The target is an LpdD-like chaperone-like domain-containing protein from Oscillospiraceae.

Target sequence: MEAGSYRVSRSGITLEARAAALDEGLTVTVGGGRSHIGSVAIAQPRPSLRGDGSVSCTCSVWNQPGHKDEAVARPVAERLCRALNTVVVVTAGVHLPGADAAQIEAVERLAEELAEKLLEDQKPAG

Starting nanobody, numbered sequentially rather than by an antibody scheme: QVQLVESGGGLVQAEGSLRLSCLVSGDTSSILIMGWYRQAPGKQREFVARIVLGGSTEYADSVRGRFTISKDNSKKTLYLQMGSLQPEDTAVYYCRLNGSTSYWGQGTQVTVSS

Here is the predicted structure of the unmutated complex.
Amino acid sequence: MEAGSYRVSRSGITLEARAAALDEGLTVTVGGGRSHIGSVAIAQPRPSLRGDGSVSCTCSVWNQPGHKDEAVARPVAERLCRALNTVVVVTAGVHLPGADAAQIEAVERLAEELAEKLLEDQKPAG
Amino acid sequence: QVQLVESGGGLVQAEGSLRLSCLVSGDTSSILIMGWYRQAPGKQREFVARIVLGGSTEYADSVRGRFTISKDNSKKTLYLQMGSLQPEDTAVYYCRLNGSTSYWGQGTQVTVSS
């Protein structure tokens, strides 16, 4: 059992995240299949342009050529950055053999579920 | 791995104030959100306030405007400043840190008399 480790699965695809908090910031590694780094996303918090006190973010992404791991890295980084109001760095290495556009969209949704699961584990049920 | 020690509870008159402290020790690298909960006799434990890594806060409706959660990373301490206390705030107050294993303190009793 590992603290800071989260897993979601759907349709034979498993995403696993390991998160580590720093005093100022959060690092997250997301894997699925063969271990590697295909994408890095860095989300920085900023006040929402709506001016209502909510948190938005600015996200920068680096991709290895030919890799589509941004579909995992970006949604995780952005969601956690807004929720935690801190800089979030996500590395993603997810191997999706033969994935078409619909499967990439499904992986994006699974990545969003992963981020939500991480946040829900941080809030006890009432 | 993680230890929590609450302090600052006690007996206070209605409309009074108290400040609770939660001293945290151990490895907190898996802890992204910290909070205060309370349990009155015969009731389920309920959410009071939480604070995220970057300092954003959330409050239960019943305490919004009266209570303030804060943290001091250098002292590894979570605080709950409670103002305008009412008898219905009487409860054992617990700090909690989230991780794959829930970390709760032993609790500190707050009793508000009229």

All structures and binding outcomes here are computed predictions, and none has been measured in an assay.

## Trial 1: CDR1, CDR2 and CDR3

Does I33A+V52I+S100G represent a predicted improvement in binding?

Result: No, a large regression. The binder's Ile33 lies against target Leu84, Gln122 and Lys123, whereas alanine reaches only Gln122 and loses a backbone hydrogen bond to it. Binder Leu32 also lets go of target Ala21, Leu26 and Leu84. The new Ile52 trades target Leu84 for Gln122, and Gly100 swaps contact with Ala3 for backbone hydrogen bonds to Tyr6 and Asp121. Lost hydrophobic packing is a plausible cause, though no substitution is isolated.

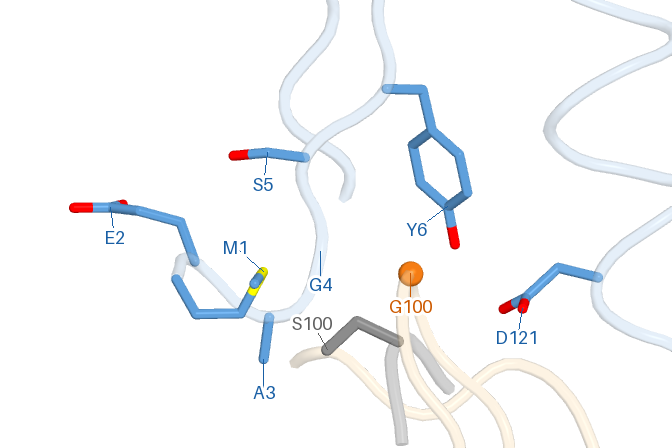
S100G near target Ala3, Tyr6 and Asp121, with the old side chain gray, the new one orange and target residues blue. These views use one predicted model apiece and draw its polar contacts as dashes; the description keeps to bonds found in a majority of the models.

## Trial 2: Position 52

Should V52T be considered a gain-of-binding variant?

Result: No, predicted binding is neutral. Threonine, similar in shape to valine, preserves this CDR2 contact with target Leu84 and adds a hydrogen bond to its backbone. Binder Gly54 gains one to target Asn85. These bonds may only repay the cost of pulling polar groups out of water. The starting design remains the incumbent.

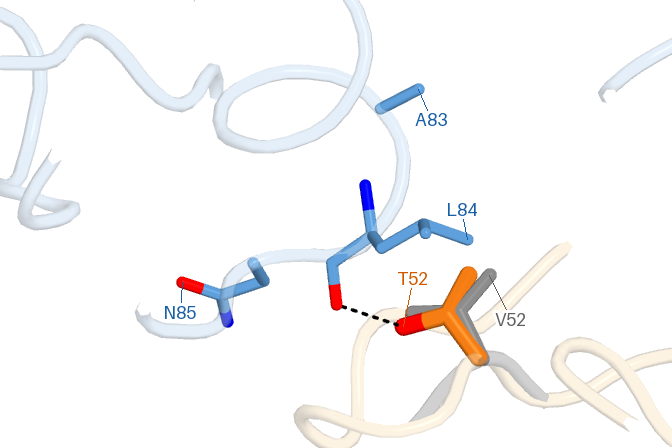
V52T beside target Ala83, Leu84 and Asn85.

## Trial 3: CDR2 and CDR3

How would you describe the predicted impact of G54S+N98Q+S100F on binding?

Result: Negligible, most likely. The binder shifts its pose. Its Phe100 settles among target residues including Tyr6, Ala19 and Leu118, while Ser54 hydrogen-bonds to the target backbone at Leu84 and Asn85. Gln98 bonds to the backbone of target Leu118 and Glu120 instead of Gln122. Meanwhile, binder Leu32 loses target Ala21 and its hydrogen bond to Gln122. Gains and losses appear to cancel, and the incumbent stays.

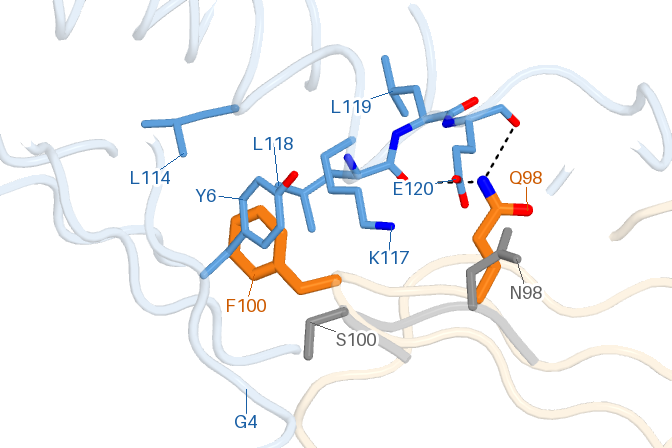
S100F and N98Q near target Tyr6, Leu118 and Glu120, with the old binder laid onto the new pose.

## Trial 4: Positions 32, 53 and 100

Does L32R+L53A+S100L enhance binding to the target?

Result: No, it sharply reduces predicted binding. The variant has no reliable placement, so only the old contacts offer clues. Binder Leu32 occupies a hydrophobic patch of target Ala21, Leu26, Leu84 and Leu118, an unlikely home for arginine's charge. Alanine also shortens the binder's Leu53, which covers target Ala21 and Thr86. Either could hurt, and the effect of S100L cannot be separated.

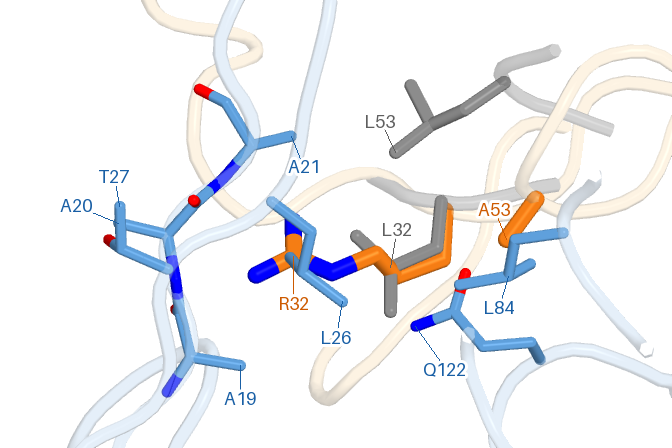
L32R and L53A near target Ala21, Leu26 and Leu84, with the variant laid onto the earlier pose.

## Trial 5: Position 98

Is N98G predicted to improve binding?

Result: Yes, an improvement. Asn98, in the binder's CDR3, presses against target Gln122 and hydrogen-bonds to its backbone. Glycine hardly reaches that residue, and binder Arg96 now bonds to its backbone instead. Removing the side chain may relieve crowding or let the loop bend more comfortably. N98G joins the incumbent.

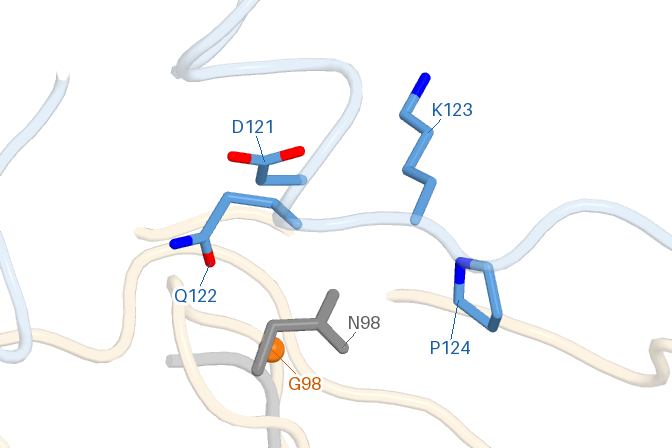
N98G beside target Asp121 through Pro124.

## Trial 6: CDR1 and CDR3

Should I31T+L32W+G99S count as a gain-of-binding variant?

Result: Yes, it gains binding in the prediction. The binder's Trp32 keeps leucine's contacts with target Leu26, Leu84, Leu118 and Gln122, gives up Ala21, and reaches Tyr6 and Ala19. Its ring NH also allows a hydrogen bond to the backbone of target Leu118. Binder positions 31 and 99 only graze the target before and after, making tryptophan the likeliest contributor, though it is not tested alone. All three substitutions carry forward.

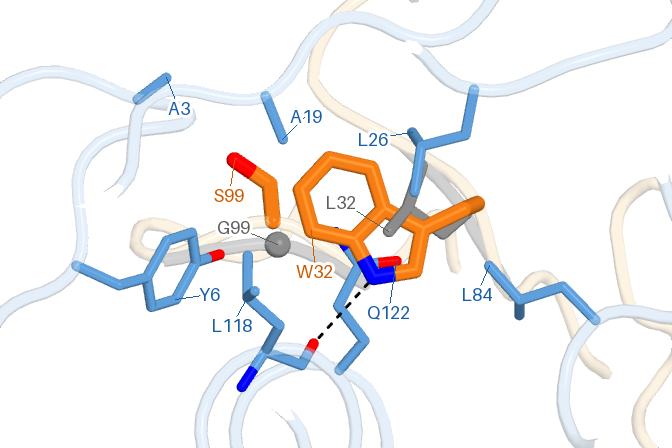
L32W and G99S near target Tyr6, Leu26, Leu84, Leu118 and Gln122.

## Trial 7: Positions 33, 53 and 96

What is the predicted impact of I33Q+L53N+R96I on binding?

Result: Strongly negative, most likely. No dependable pose emerges. Polar amides replace the binder's Ile33 and Leu53, which cover target Leu84 and Ala21 respectively. Isoleucine also cannot make the side-chain hydrogen bond that binder Arg96 offers the backbone of target Gln122. Any of these could contribute.

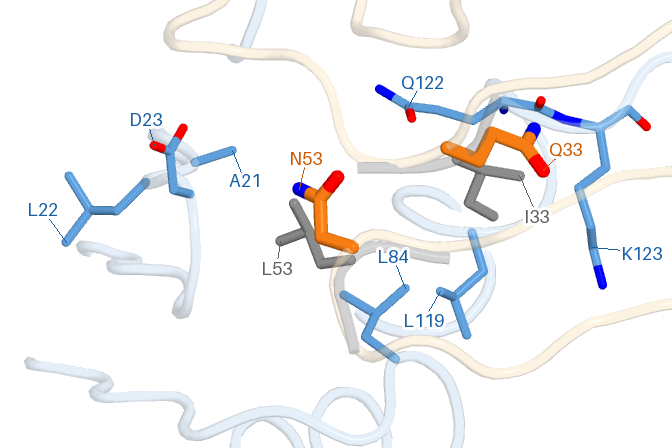
L53N and I33Q near target Ala21, Leu84 and Gln122, with the variant laid onto the earlier pose.

## Trial 8: Position 98

Does G98Y enhance binding to the target?

Result: No, predicted binding falls steeply. The binder's Gly98 sits at the edge of target Gln122, and tyrosine alone is enough to leave the complex without a trustworthy pose. The ring probably has no room here, or the loop needs glycine's flexibility to hold this arrangement.

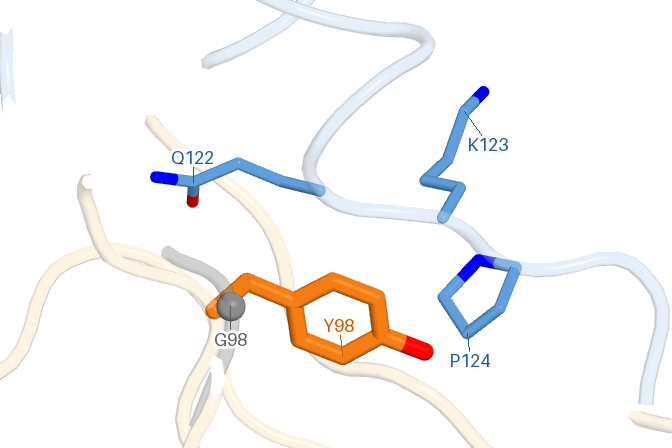
G98Y beside target Gln122, Lys123 and Pro124, with the variant laid onto the earlier pose.

## Trial 9: CDR2 and CDR3

Does G54Q+S56Y+G98L represent an improvement in predicted binding?

Result: No, a large regression. In the incumbent, Gly54 hydrogen-bonds to target Leu84 and Asn85, and Ser56 to Asn85. Enlarging both along with binder position 98 leaves the placement uncertain. Leucine may repeat tyrosine's problem at 98, so this says little about the CDR2 substitutions themselves.

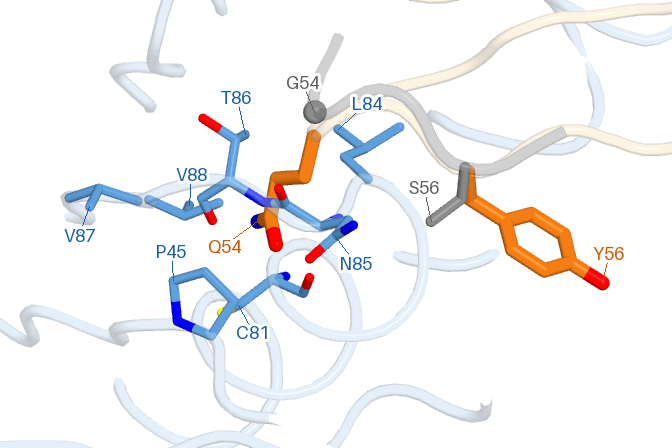
G54Q and S56Y near target Leu84, Asn85 and Thr86, with the variant laid onto the earlier pose.

## Trial 10: Position 53

Should L53N be considered a gain-of-binding variant?

Result: No, it is predicted to lose binding heavily. This isolates one substitution from trial 7, and again no convincing pose forms. The binder's Leu53 rests on target Ala21 and Thr86. Asparagine is similar in size but polar, which suggests that this spot needs a hydrophobic surface.

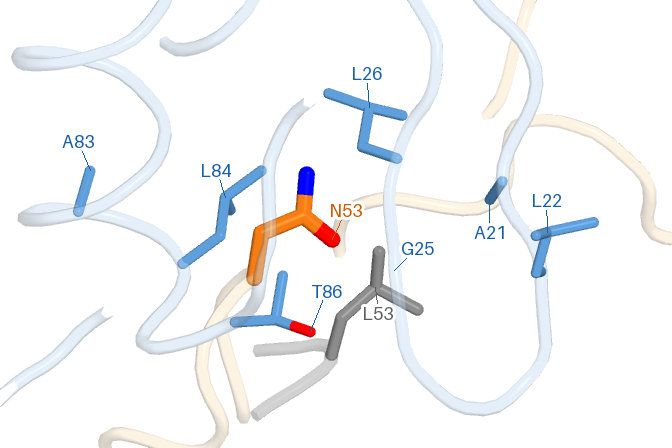
L53N near target Ala21 and Thr86, with the variant laid onto the earlier pose.

## Trial 11: CDR1 and CDR2

How would you describe the predicted effect of W32L+V52L+S56N?

Result: Negative, most likely. Returning binder position 32 to leucine recovers target Ala21 but surrenders Tyr6, Ala19 and the hydrogen bond to Leu118. In CDR2, Leu52 only brushes target Leu84, and Asn56 loses serine's bond to target Asn85. Both loops appear to fit less closely, so the incumbent stands.

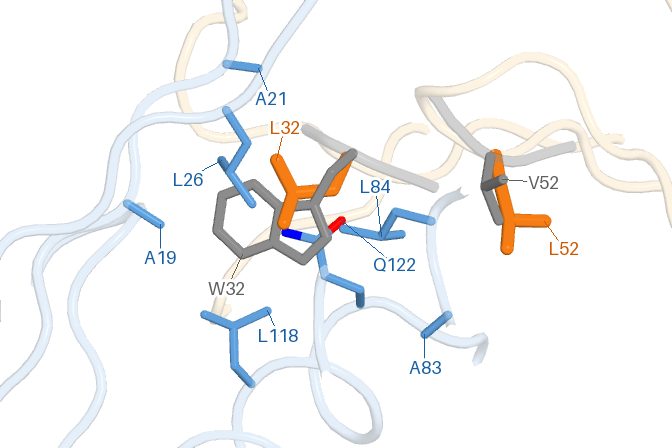
W32L and V52L near target Leu26, Leu84 and Leu118.

## Trial 12: Positions 29, 33 and 98

Does S29N+I33V+G98S enhance binding?

Result: No, it greatly reduces predicted binding. The binder's Asn29 retains the backbone hydrogen bond to target Ala21, but the shorter Val33 scarcely reaches target Leu84, and Ser98 only skims Asp121. The pose shifts, and binder residues 30, 32 and 33 all lose their hydrogen bonds to target Gln122. A new salt bridge from binder Arg50 to target Asp121 apparently cannot compensate.

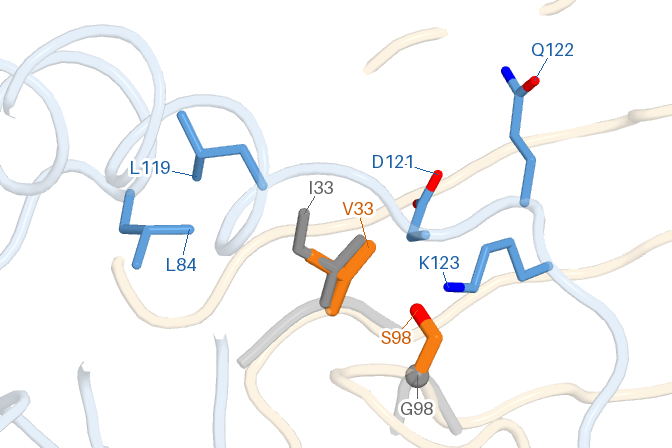
I33V and G98S near target Leu84, Asp121 and Gln122.

## Trial 13: Positions 52, 56 and 99

Is V52T+S56V+S99G an improvement in predicted binding?

Result: Yes, an improvement. The binder's Thr52 again bonds to the backbone of target Leu84, and Val56 lies against target Asn85 where serine made a hydrogen bond. Position 99 stays peripheral. Binder Tyr37 gains contact with target Ala125, and an unfavorable close approach between binder Arg50 and target Lys123, both positive, eases. Binder Arg96 loses its bond to target Gln122. V52T alone was neutral on the starting design, so the gain may depend on the other substitutions or the new background. All three enter the incumbent.

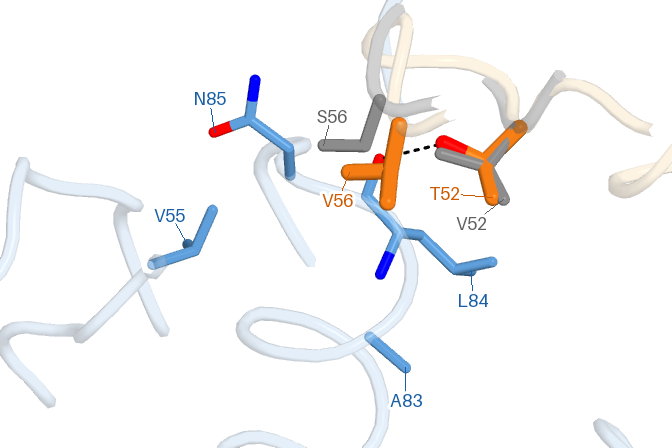
S56V and V52T near target Ala83, Leu84 and Asn85.

## Trial 14: Positions 32, 56 and 98

Should W32L+V56N+G98N count as a gain-of-binding variant?

Result: No, it loses a great deal of predicted binding. Hydrogen bonds appear from binder Asn56 to target Ala83 and Asn85, and from binder Asn98 to target Gln122. However, leucine at 32 forfeits tryptophan's extra reach, and framework residues Tyr37 and Arg45 lose their packing against the target's tail, Pro124 through Gly126. The added bonds do not seem to offset that lost surface.

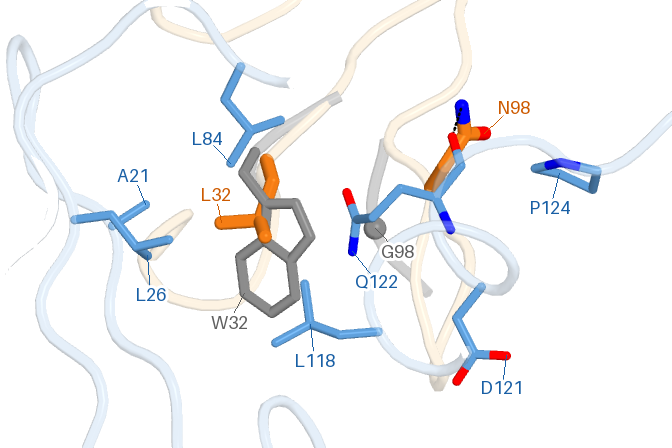
W32L and G98N near target Leu26, Leu118, Gln122 and Pro124.

## Trial 15: Position 52

What is the predicted impact of T52R on binding?

Result: Strongly negative, most likely. Arginine still touches target Leu84 but loses threonine's hydrogen bond. Since valine manages without that bond, length or charge is the likelier problem. The disturbance spreads to CDR1, where binder Ser30 and Trp32 lose their backbone bonds to target Gln122, despite new contacts with target Asp121 elsewhere.

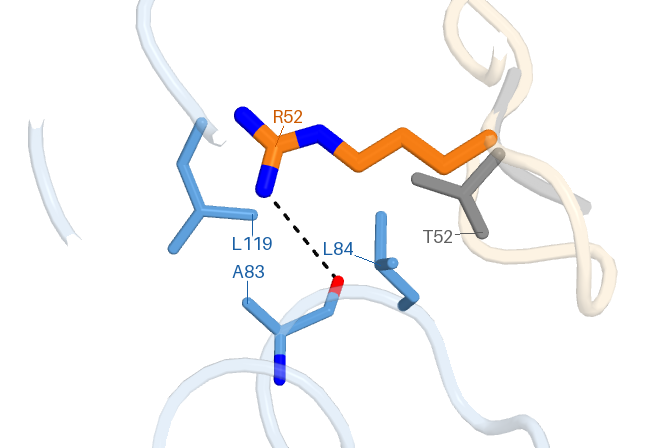
T52R near target Ala83, Leu84 and Leu119.

## Trial 16: CDR1 and CDR3

Does T28F+W32M+G99H enhance binding to the target?

Result: No, predicted binding drops sharply. The binder's Met32 keeps only target Leu26 and Leu84 from tryptophan's broad footprint. Phe28 finds no lasting contact, and His99 stays at the fringe. Binder Ser30 and Ile33 also lose their bonds to target Gln122. An underfilled hydrophobic patch is a reasonable explanation, though methionine is not tested alone.

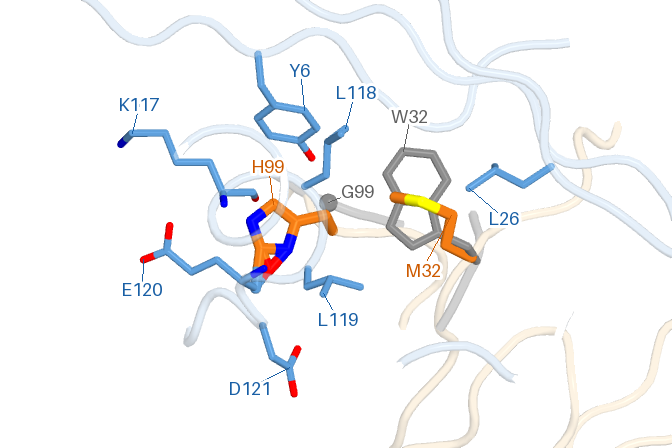
W32M and G99H near target Tyr6, Leu26, Leu118 and Asp121.

## What this target wants

The best design is the incumbent from trial 13, carrying I31T+L32W+V52T+S56V+N98G, with position 99 back at glycine. It is predicted to bind far better than the start, with a confidently modelled interface.

Final sequence: QVQLVESGGGLVQAEGSLRLSCLVSGDTSSTWIMGWYRQAPGKQREFVARITLGGVTEYADSVRGRFTISKDNSKKTLYLQMGSLQPEDTAVYYCRLGGSTSYWGQGTQVTVSS

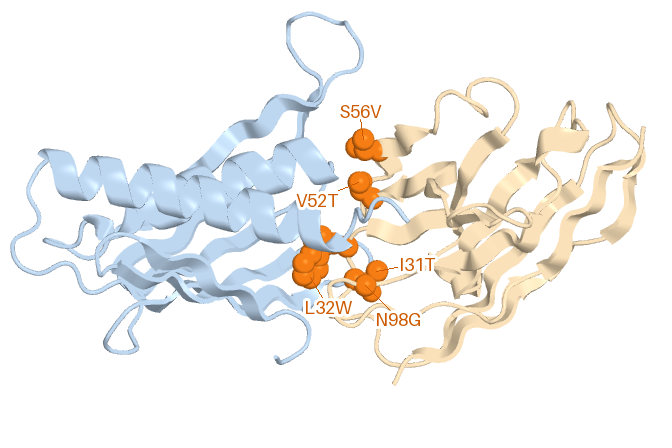
The final complex, with the target pale blue, the binder pale orange and side chains that differ from the start as orange spheres.

The predictions favor a large aromatic residue at binder position 32, where tryptophan spans target Tyr6, Ala19, Leu26, Leu84 and Leu118. They favor keeping Ile33 beside it, and preserving the backbone hydrogen bonds from binder residues 30, 32 and 33 to target Gln122.

In CDR2, they favor hydrophobic Leu53 over target Ala21 and Thr86, and a compact, branched valine or threonine at 52 against target Leu84. Binder Gly54 and Val56 fit around target Asn85, though neither is tested alone. In CDR3, glycine is preferred at 98, and framework Tyr37 and Arg45 help cradle the target's tail.

The clearest things to avoid, each predicted to be costly on its own, are a polar asparagine at binder position 53, a long, charged arginine at 52 and a bulky tyrosine at 98. Combinations that shrink position 32 or 33 also fare poorly, and extra hydrogen bonds do not reliably make up for lost packing.